# Interface mutations in a minibinder against an HK97 gp10 family phage protein

Target, an HK97 gp10 family phage protein from Peptoniphilaceae: MAIRVDIKGLDDSLKKLKDLPHIFDEELSKAMNDEGLDWRDDVRANTPVDTGDLRRSWVFAGVEKSGFIFEMDLSNNLEYADYVEYGHRQEPGRFVPAIGKRLKANYVSGYYMLRDGTNRLEESLPKSLEEAIAIARSRLND

Starting binder, 69 residues: DRWVRLPSTPEELEISRLLKGFIREAERLLRRAERDGDARRAAHARRNLDRLQRAYIDKFGVPAEEADQ

The site on the target was mostly helical. It combined an acidic stretch (Asp34, Glu35, Asp38 and Asp42) with a small nonpolar patch (Ala134 and Ile135), flanked by Glu130, Glu131, Arg137 and Ser138. Helix 1 of the binder lay against the target around Ala134, while helix 2 spanned the acidic stretch, Ile135 and the terminal Asp142.

All structures and binding outcomes here were predicted computationally, and none was measured experimentally. Each variant was made from the running best, initially the starting binder, and compared with it.

## E11N+N48D+R51P

E11N+N48D+R51P was predicted to weaken binding greatly. Binder Arg51 had formed a salt bridge with target Glu27 and rested against Ala31 and Ile135, though close to the like charge of Lys30. Binder Glu11 and Asn48 had only grazed the target. The variant could not be placed reliably, so its new contacts were unknown. Proline may have distorted helix 2, and Asp48 would have brought negative charge near target Glu131.

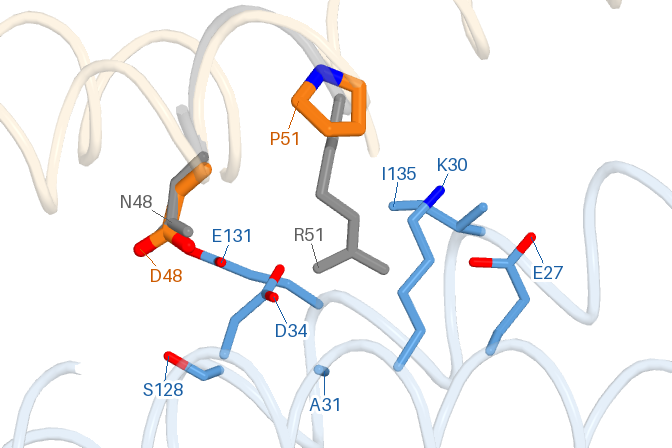
R51P and N48D are overlaid on the earlier pose, with old side chains gray, new ones orange and target residues, including Glu27, Glu131 and Ile135, blue. Each close-up shows one of several predicted models, with close polar atoms joined by dashes; a bond that most other predictions lack is treated as absent in the text.

## L19F+R51E

The calculation strongly disfavored L19F+R51E. In helix 1, binder Leu19 had covered target Ala134, where a phenyl ring may have been too bulky. Glutamate at position 51 would have turned the attraction to target Glu27 into repulsion. No dependable binding geometry emerged to test either explanation.

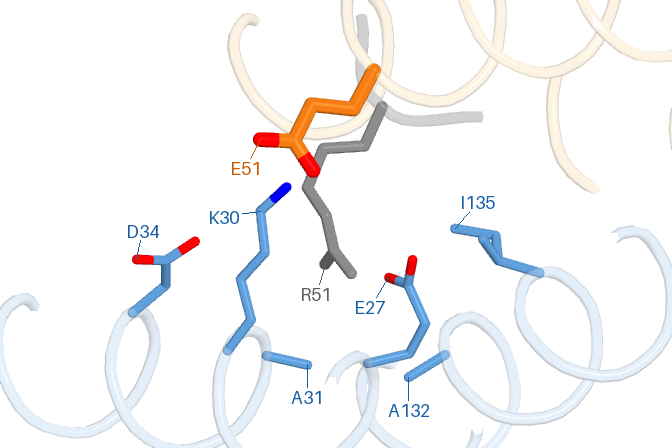
R51E is superimposed on the earlier pose near target Glu27, Lys30 and Ile135.

## R40N+R47K

R40N+R47K was predicted to be highly damaging. Binder Arg40 and Arg47 had tied helix 2 to the acidic stretch through salt bridges with target Asp42 and Asp38, respectively. Asparagine is short and neutral, whereas lysine keeps the charge but lacks arginine's broad hydrogen-bonding group. Either change could have contributed to leaving the binder's position uncertain.

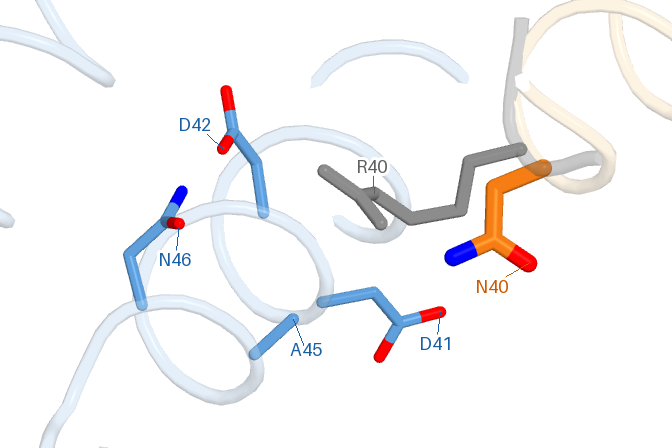
R40N is overlaid on the earlier pose beside target Asp41 and Asp42.

## I15L+R47G+A55L

I15L+R47G+A55L was predicted to destabilize the complex severely, leaving no well-defined arrangement. Binder Ile15 had lain against target Ser138, and binder Ala55 against target Ile135, where leucine may have lacked room. Glycine at position 47 removed the side chain that paired with target Asp38 and may also have loosened helix 2.

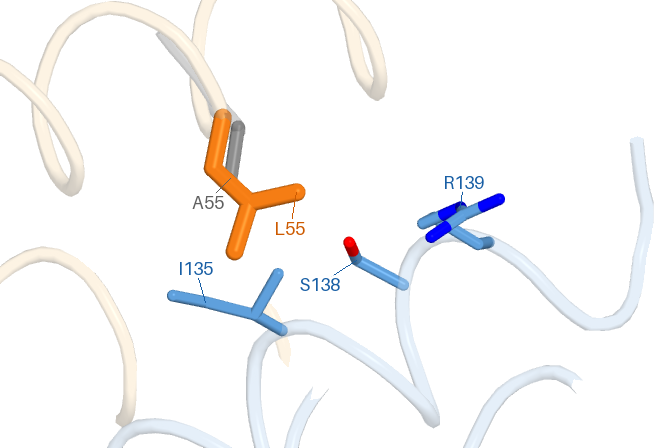
A55L is placed on the earlier pose with target Ile135, Ser138 and Arg139.

## E11K+L19V

E11K+L19V was computed to be very unfavorable. Binder Glu11 had only brushed target Asn141, but a lysine there could have been repelled by nearby target Arg137. Valine is shorter than leucine and less suited to a helix, so it may have covered target Ala134 poorly. The new contacts were too uncertain to read.

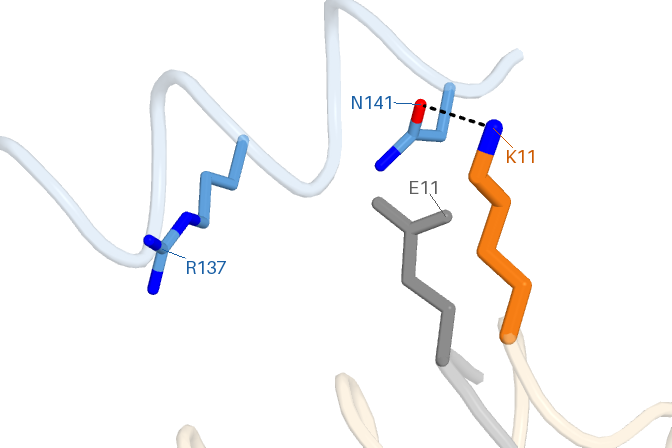
E11K is shown with target Arg137 and Asn141.

## E14V+D58L+K59F

The combination E14V+D58L+K59F was predicted to weaken binding sharply. Binder Glu14 had formed a salt bridge with target Arg137. Binder Lys59 had paired with target Asp142, while also resting on Ser138 and hydrogen-bonding to its backbone. Binder Asp58 had no persistent partner. Removing both charge pairs at once plausibly explained why the variant had no reliable placement, although no mutation could be singled out.

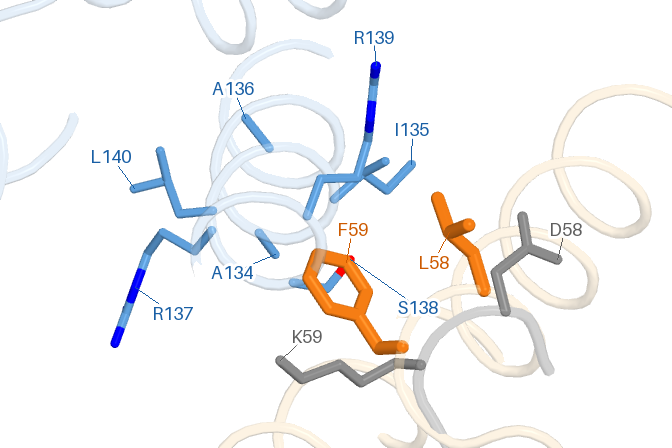
K59F and D58L are overlaid on the earlier pose along target Ala134 through Leu140.

## L18E+L19F

L18E+L19F was heavily disfavored by the calculation. Binder Leu18 had made marginal contact with target Arg137, and glutamate might in principle have paired with that residue, but no credible complex formed. Losing leucine may have disturbed the binder's own packing, or Phe19 may have crowded target Ala134.

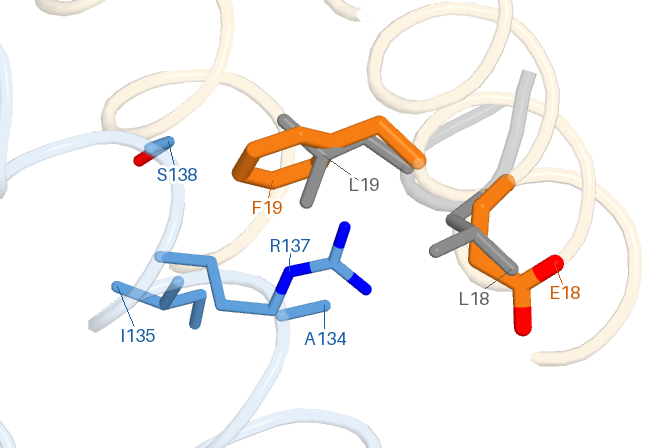
L19F and L18E are superimposed on the earlier pose near target Ala134 and Arg137.

## N48R+K59F

N48R+K59F was predicted to strengthen binding greatly, and this variant became the running best. Where binder Asn48 had scarcely reached target Ser128 and Glu131, the longer, positive Arg48 formed a salt bridge with Glu131. Binder Phe59 gave up lysine's polar bonds and lay against target Ser138, Asn141 and Asp142.

Salt bridges also shifted elsewhere. Binder Arg5, Glu11 and Arg40 gained pairings with target Asp142, Arg137 and Asp38, respectively. Binder Arg47 and Arg51 left target Asp38 and Glu27 for Asp34, and Arg51 was no longer close to target Lys30. The Arg48 bridge was a plausible source of the gain, but the two mutations were not tested separately.

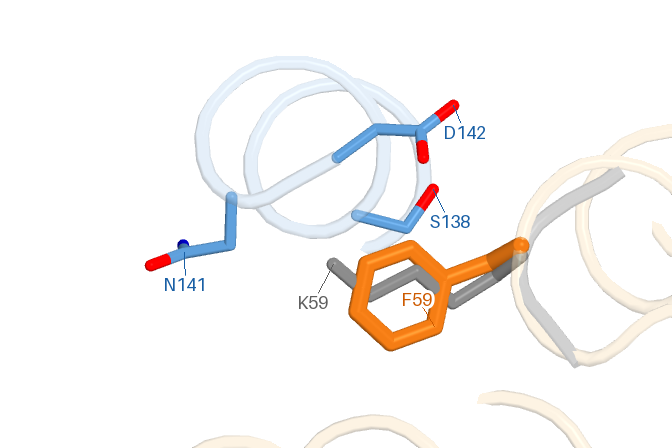
K59F is shown beside target Ser138, Asn141 and Asp142.

## L19F+R48G

On the new background, L19F+R48G was predicted to be severely damaging. Glycine eliminated the side chain that reached target Glu131, and the binder lost its defined position. Every variant carrying Phe19 had fared badly, consistent with limited space over target Ala134, although each had a second mutation that could account for the result.

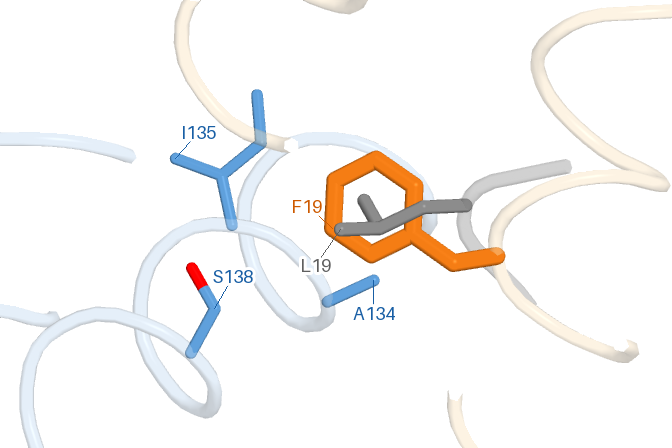
L19F is overlaid on the earlier pose facing target Ala134, Ile135 and Ser138.

## R5V+F22S+R48A

R5V+F22S+R48A was computed to be highly unfavorable. Binder Arg5, in a loop, and Arg48 had paired with target Asp142 and Glu131, while the ring of binder Phe22 had spread over target Glu130, Glu131 and Ala134. The smaller, neutral replacements could supply neither the charges nor that surface, which probably explained the absence of a settled binding mode.

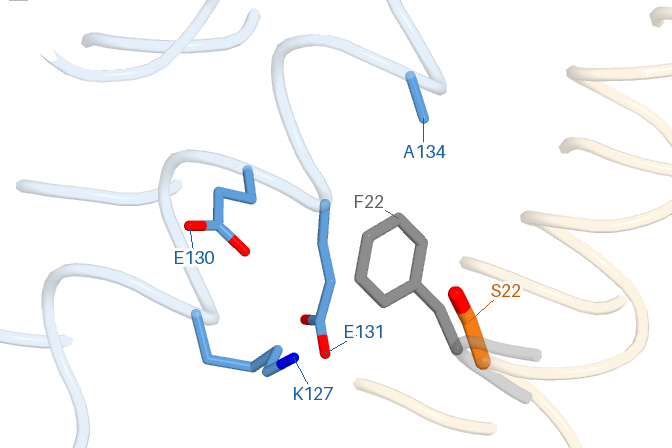
F22S is placed on the earlier pose near target Glu130, Glu131 and Ala134.

## R41Y+R47M

The calculation disfavored R41Y+R47M by a wide margin and gave no trustworthy placement. Binder Arg41 had lacked a consistent target contact, whereas Arg47 had leaned on target Asp34 and formed a salt bridge with it. Methionine offers a long side chain without the charge. Removing two positive residues may also have reduced the general attraction to this acidic surface.

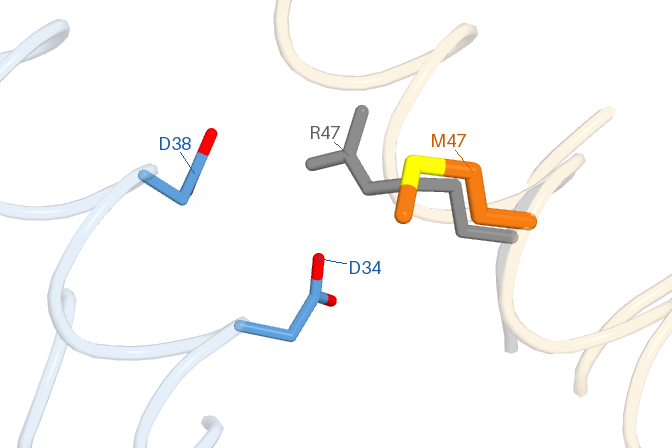
R47M is superimposed on the earlier pose with target Asp34 and Asp38.

## I15L+R48K

I15L+R48K was predicted to destabilize the complex markedly. Binder Ile15 had nestled among target Arg137, Ser138 and Asn141, and leucine's different branching may have fitted less well. Lysine, shorter than Arg48, may have failed to hold target Glu131. Both mutations were chemically conservative, yet together they left the interface unresolved.

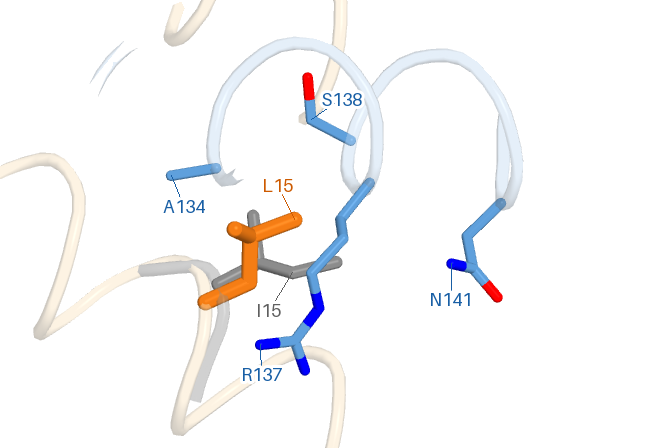
I15L is overlaid on the earlier pose among target Arg137, Ser138 and Asn141.

## R51K+L52W+F59H

For R51K+L52W+F59H, the prediction was much weaker binding. Binder Leu52 had fitted against target Glu131 and Ile135, a space that tryptophan may have overfilled. The other mutations could have disturbed the contacts of binder Arg51 with target Asp34 and Ile135, and of binder Phe59 with the target's C-terminal end. No clear bound structure was available to distinguish these effects.

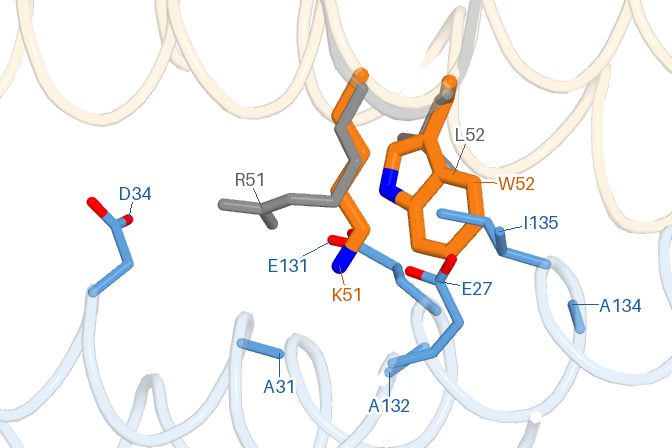
R51K and L52W are placed on the earlier pose near target Asp34, Glu131 and Ile135.

## W3E+A26L+F59K

W3E+A26L+F59K was strongly favored by the calculation and was carried forward as the running best. The restored binder Lys59 recovered its salt bridge with target Asp142 and its hydrogen bond to the Ser138 backbone. Binder Leu26, in helix 1, just reached target Glu131, where alanine had made no lasting contact. Loop position 3 had no stable target partner before or after. Binder Arg5 lost its bridge to target Asp142, and binder Arg51 its packing against target Ile135.

These contacts did not fully explain so large a gain, and effects on the binder's fold or net charge were possible. Because opposite exchanges at position 59 had each accompanied an improvement, neither lysine nor phenylalanine was established as superior.

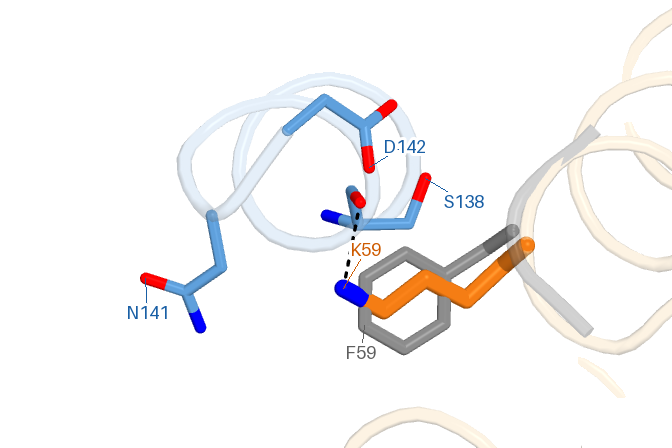
F59K is shown with target Ser138, Asn141 and Asp142.

## F22V+R48E

F22V+R48E was predicted to be very damaging, with no reliable docking. In the running best, binder Arg48 hydrogen-bonded to target Ser128 as well as pairing with Glu131, so glutamate would have set two negative charges together. Valine at position 22 probably also covered less of the target surface around Glu130, Glu131 and Ala134.

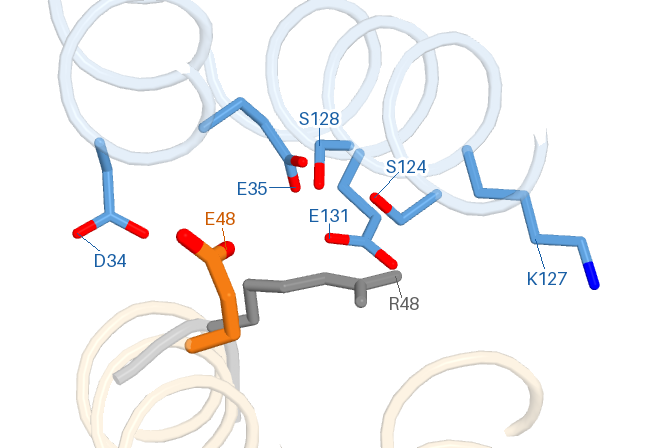
R48E is overlaid on the earlier pose near target Glu35, Ser128 and Glu131.

## H44E+R47E

H44E+R47E was predicted to destabilize the complex greatly. Binder His44 had hydrogen-bonded to target Glu35 and Asp38, and binder Arg47 had paired with target Asp34. The variant's contacts could not be assigned, but two new carboxylates facing this acidic stretch would be expected to repel it.

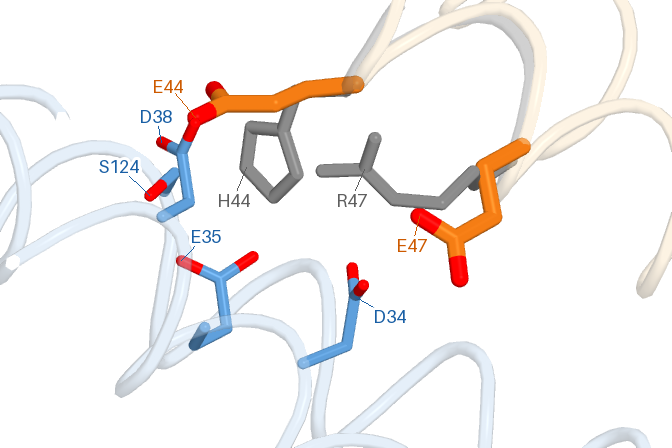
H44E and R47E are superimposed on the earlier pose opposite target Asp34, Glu35 and Asp38.

## R47T+R48K

R47T+R48K was computed to be unfavorable, though less severely than the preceding losses. Binder Thr47 kept only a glancing contact with target Asp34 in place of the salt bridge. Binder Lys48 retained the hydrogen bond to target Ser128 but paired with Glu35 instead of Glu131. Elsewhere, binder His44 gained packing against target Glu35, and binder Lys59 lost its packing against target Ser138. A defined complex was therefore possible without these two arginines, but preserving the charge at position 48 did not preserve its partner.

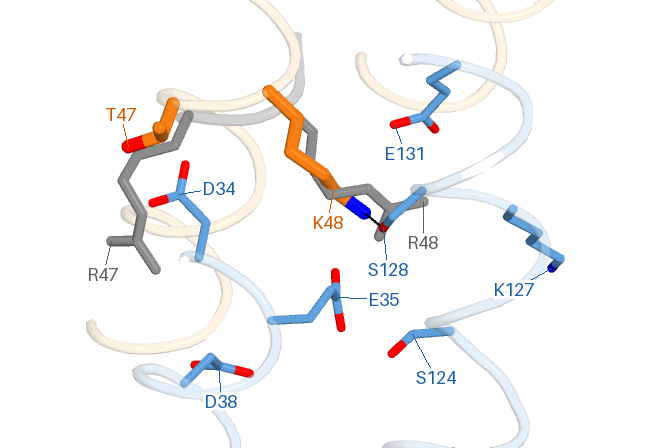
R48K and R47T are shown with target Asp34, Glu35, Ser128 and Glu131.

## F22R+R51Y

F22R+R51Y was predicted to weaken binding substantially. Binder Arg22 lay against target Lys127 and Glu131 and formed a salt bridge with the latter, but lacked phenylalanine's contacts with Glu130 and Ala134. Where binder Arg51 had only skimmed target Asp34 and Ile135, Tyr51 hydrogen-bonded to Glu27 and Lys30 and packed against Glu27 and Ile135. The large decline despite these additions suggested that nonpolar cover over target Ala134 mattered more, although the mutations were not separated.

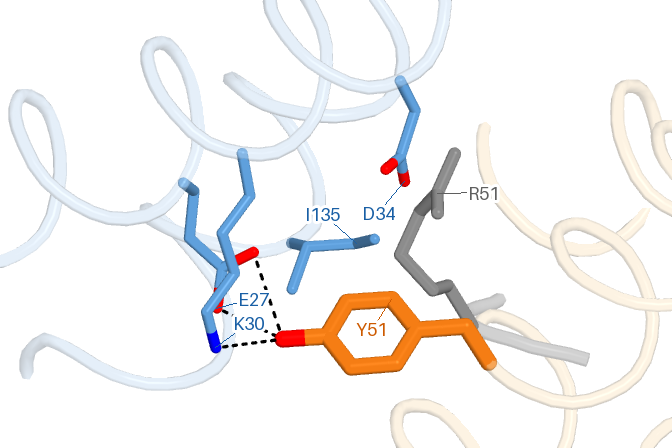
R51Y is shown among target Glu27, Lys30, Asp34 and Ile135.

## W3E+A26L+N48R relative to the start

The best design overall carried W3E+A26L+N48R, with position 59 returned to its original lysine. The calculation favored it far above the starting binder and modelled its interface with confidence.

Its sequence: DREVRLPSTPEELEISRLLKGFIRELERLLRRAERDGDARRAAHARRRLDRLQRAYIDKFGVPAEEADQ

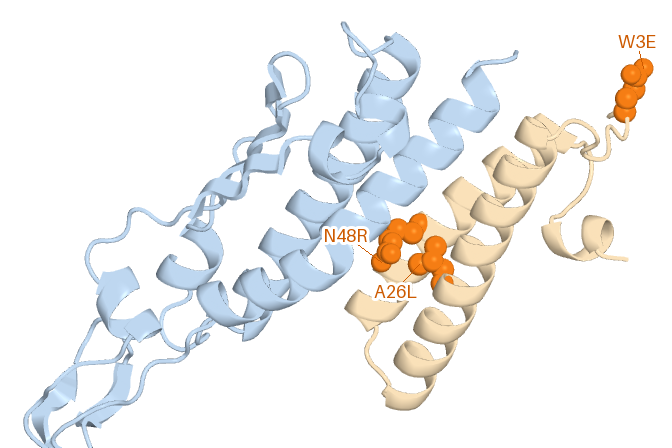
The whole complex is shown with the target pale blue, the binder pale orange and the side chains of W3E, A26L and N48R as orange spheres.

## What this target wants from a binder

The predictions favored positive and hydrogen-bonding side chains along binder helix 2. Arg40 paired with target Asp38 and Asp42, His44 with target Glu35 and Asp38, Arg47 with target Asp34, and Arg48 with target Ser128 and Glu131. Lys59 engaged target Ser138 and Asp142, although phenylalanine was also accommodated there. On helix 1, acidic residues suited the target's basic ones, with binder Glu11 and Glu14 meeting target Arg137, and binder Glu25 meeting target Lys127.

Alongside these charges, the favored design placed closely fitting nonpolar side chains: binder Ile15 against target Arg137 and Ser138, binder Leu19 and aromatic Phe22 over target Ala134, and binder Leu52 and small Ala55 against target Ile135.

The calculation disfavored variants with acidic residues at binder positions 44, 47, 48 or 51, proline or glycine in helix 2, extra bulk at 19, 52 or 55, or a replacement for Phe22. Even variants with lysine in place of an interface arginine fared worse. Since every variant combined mutations, these predicted preferences were better supported as a pattern than as rules for single positions.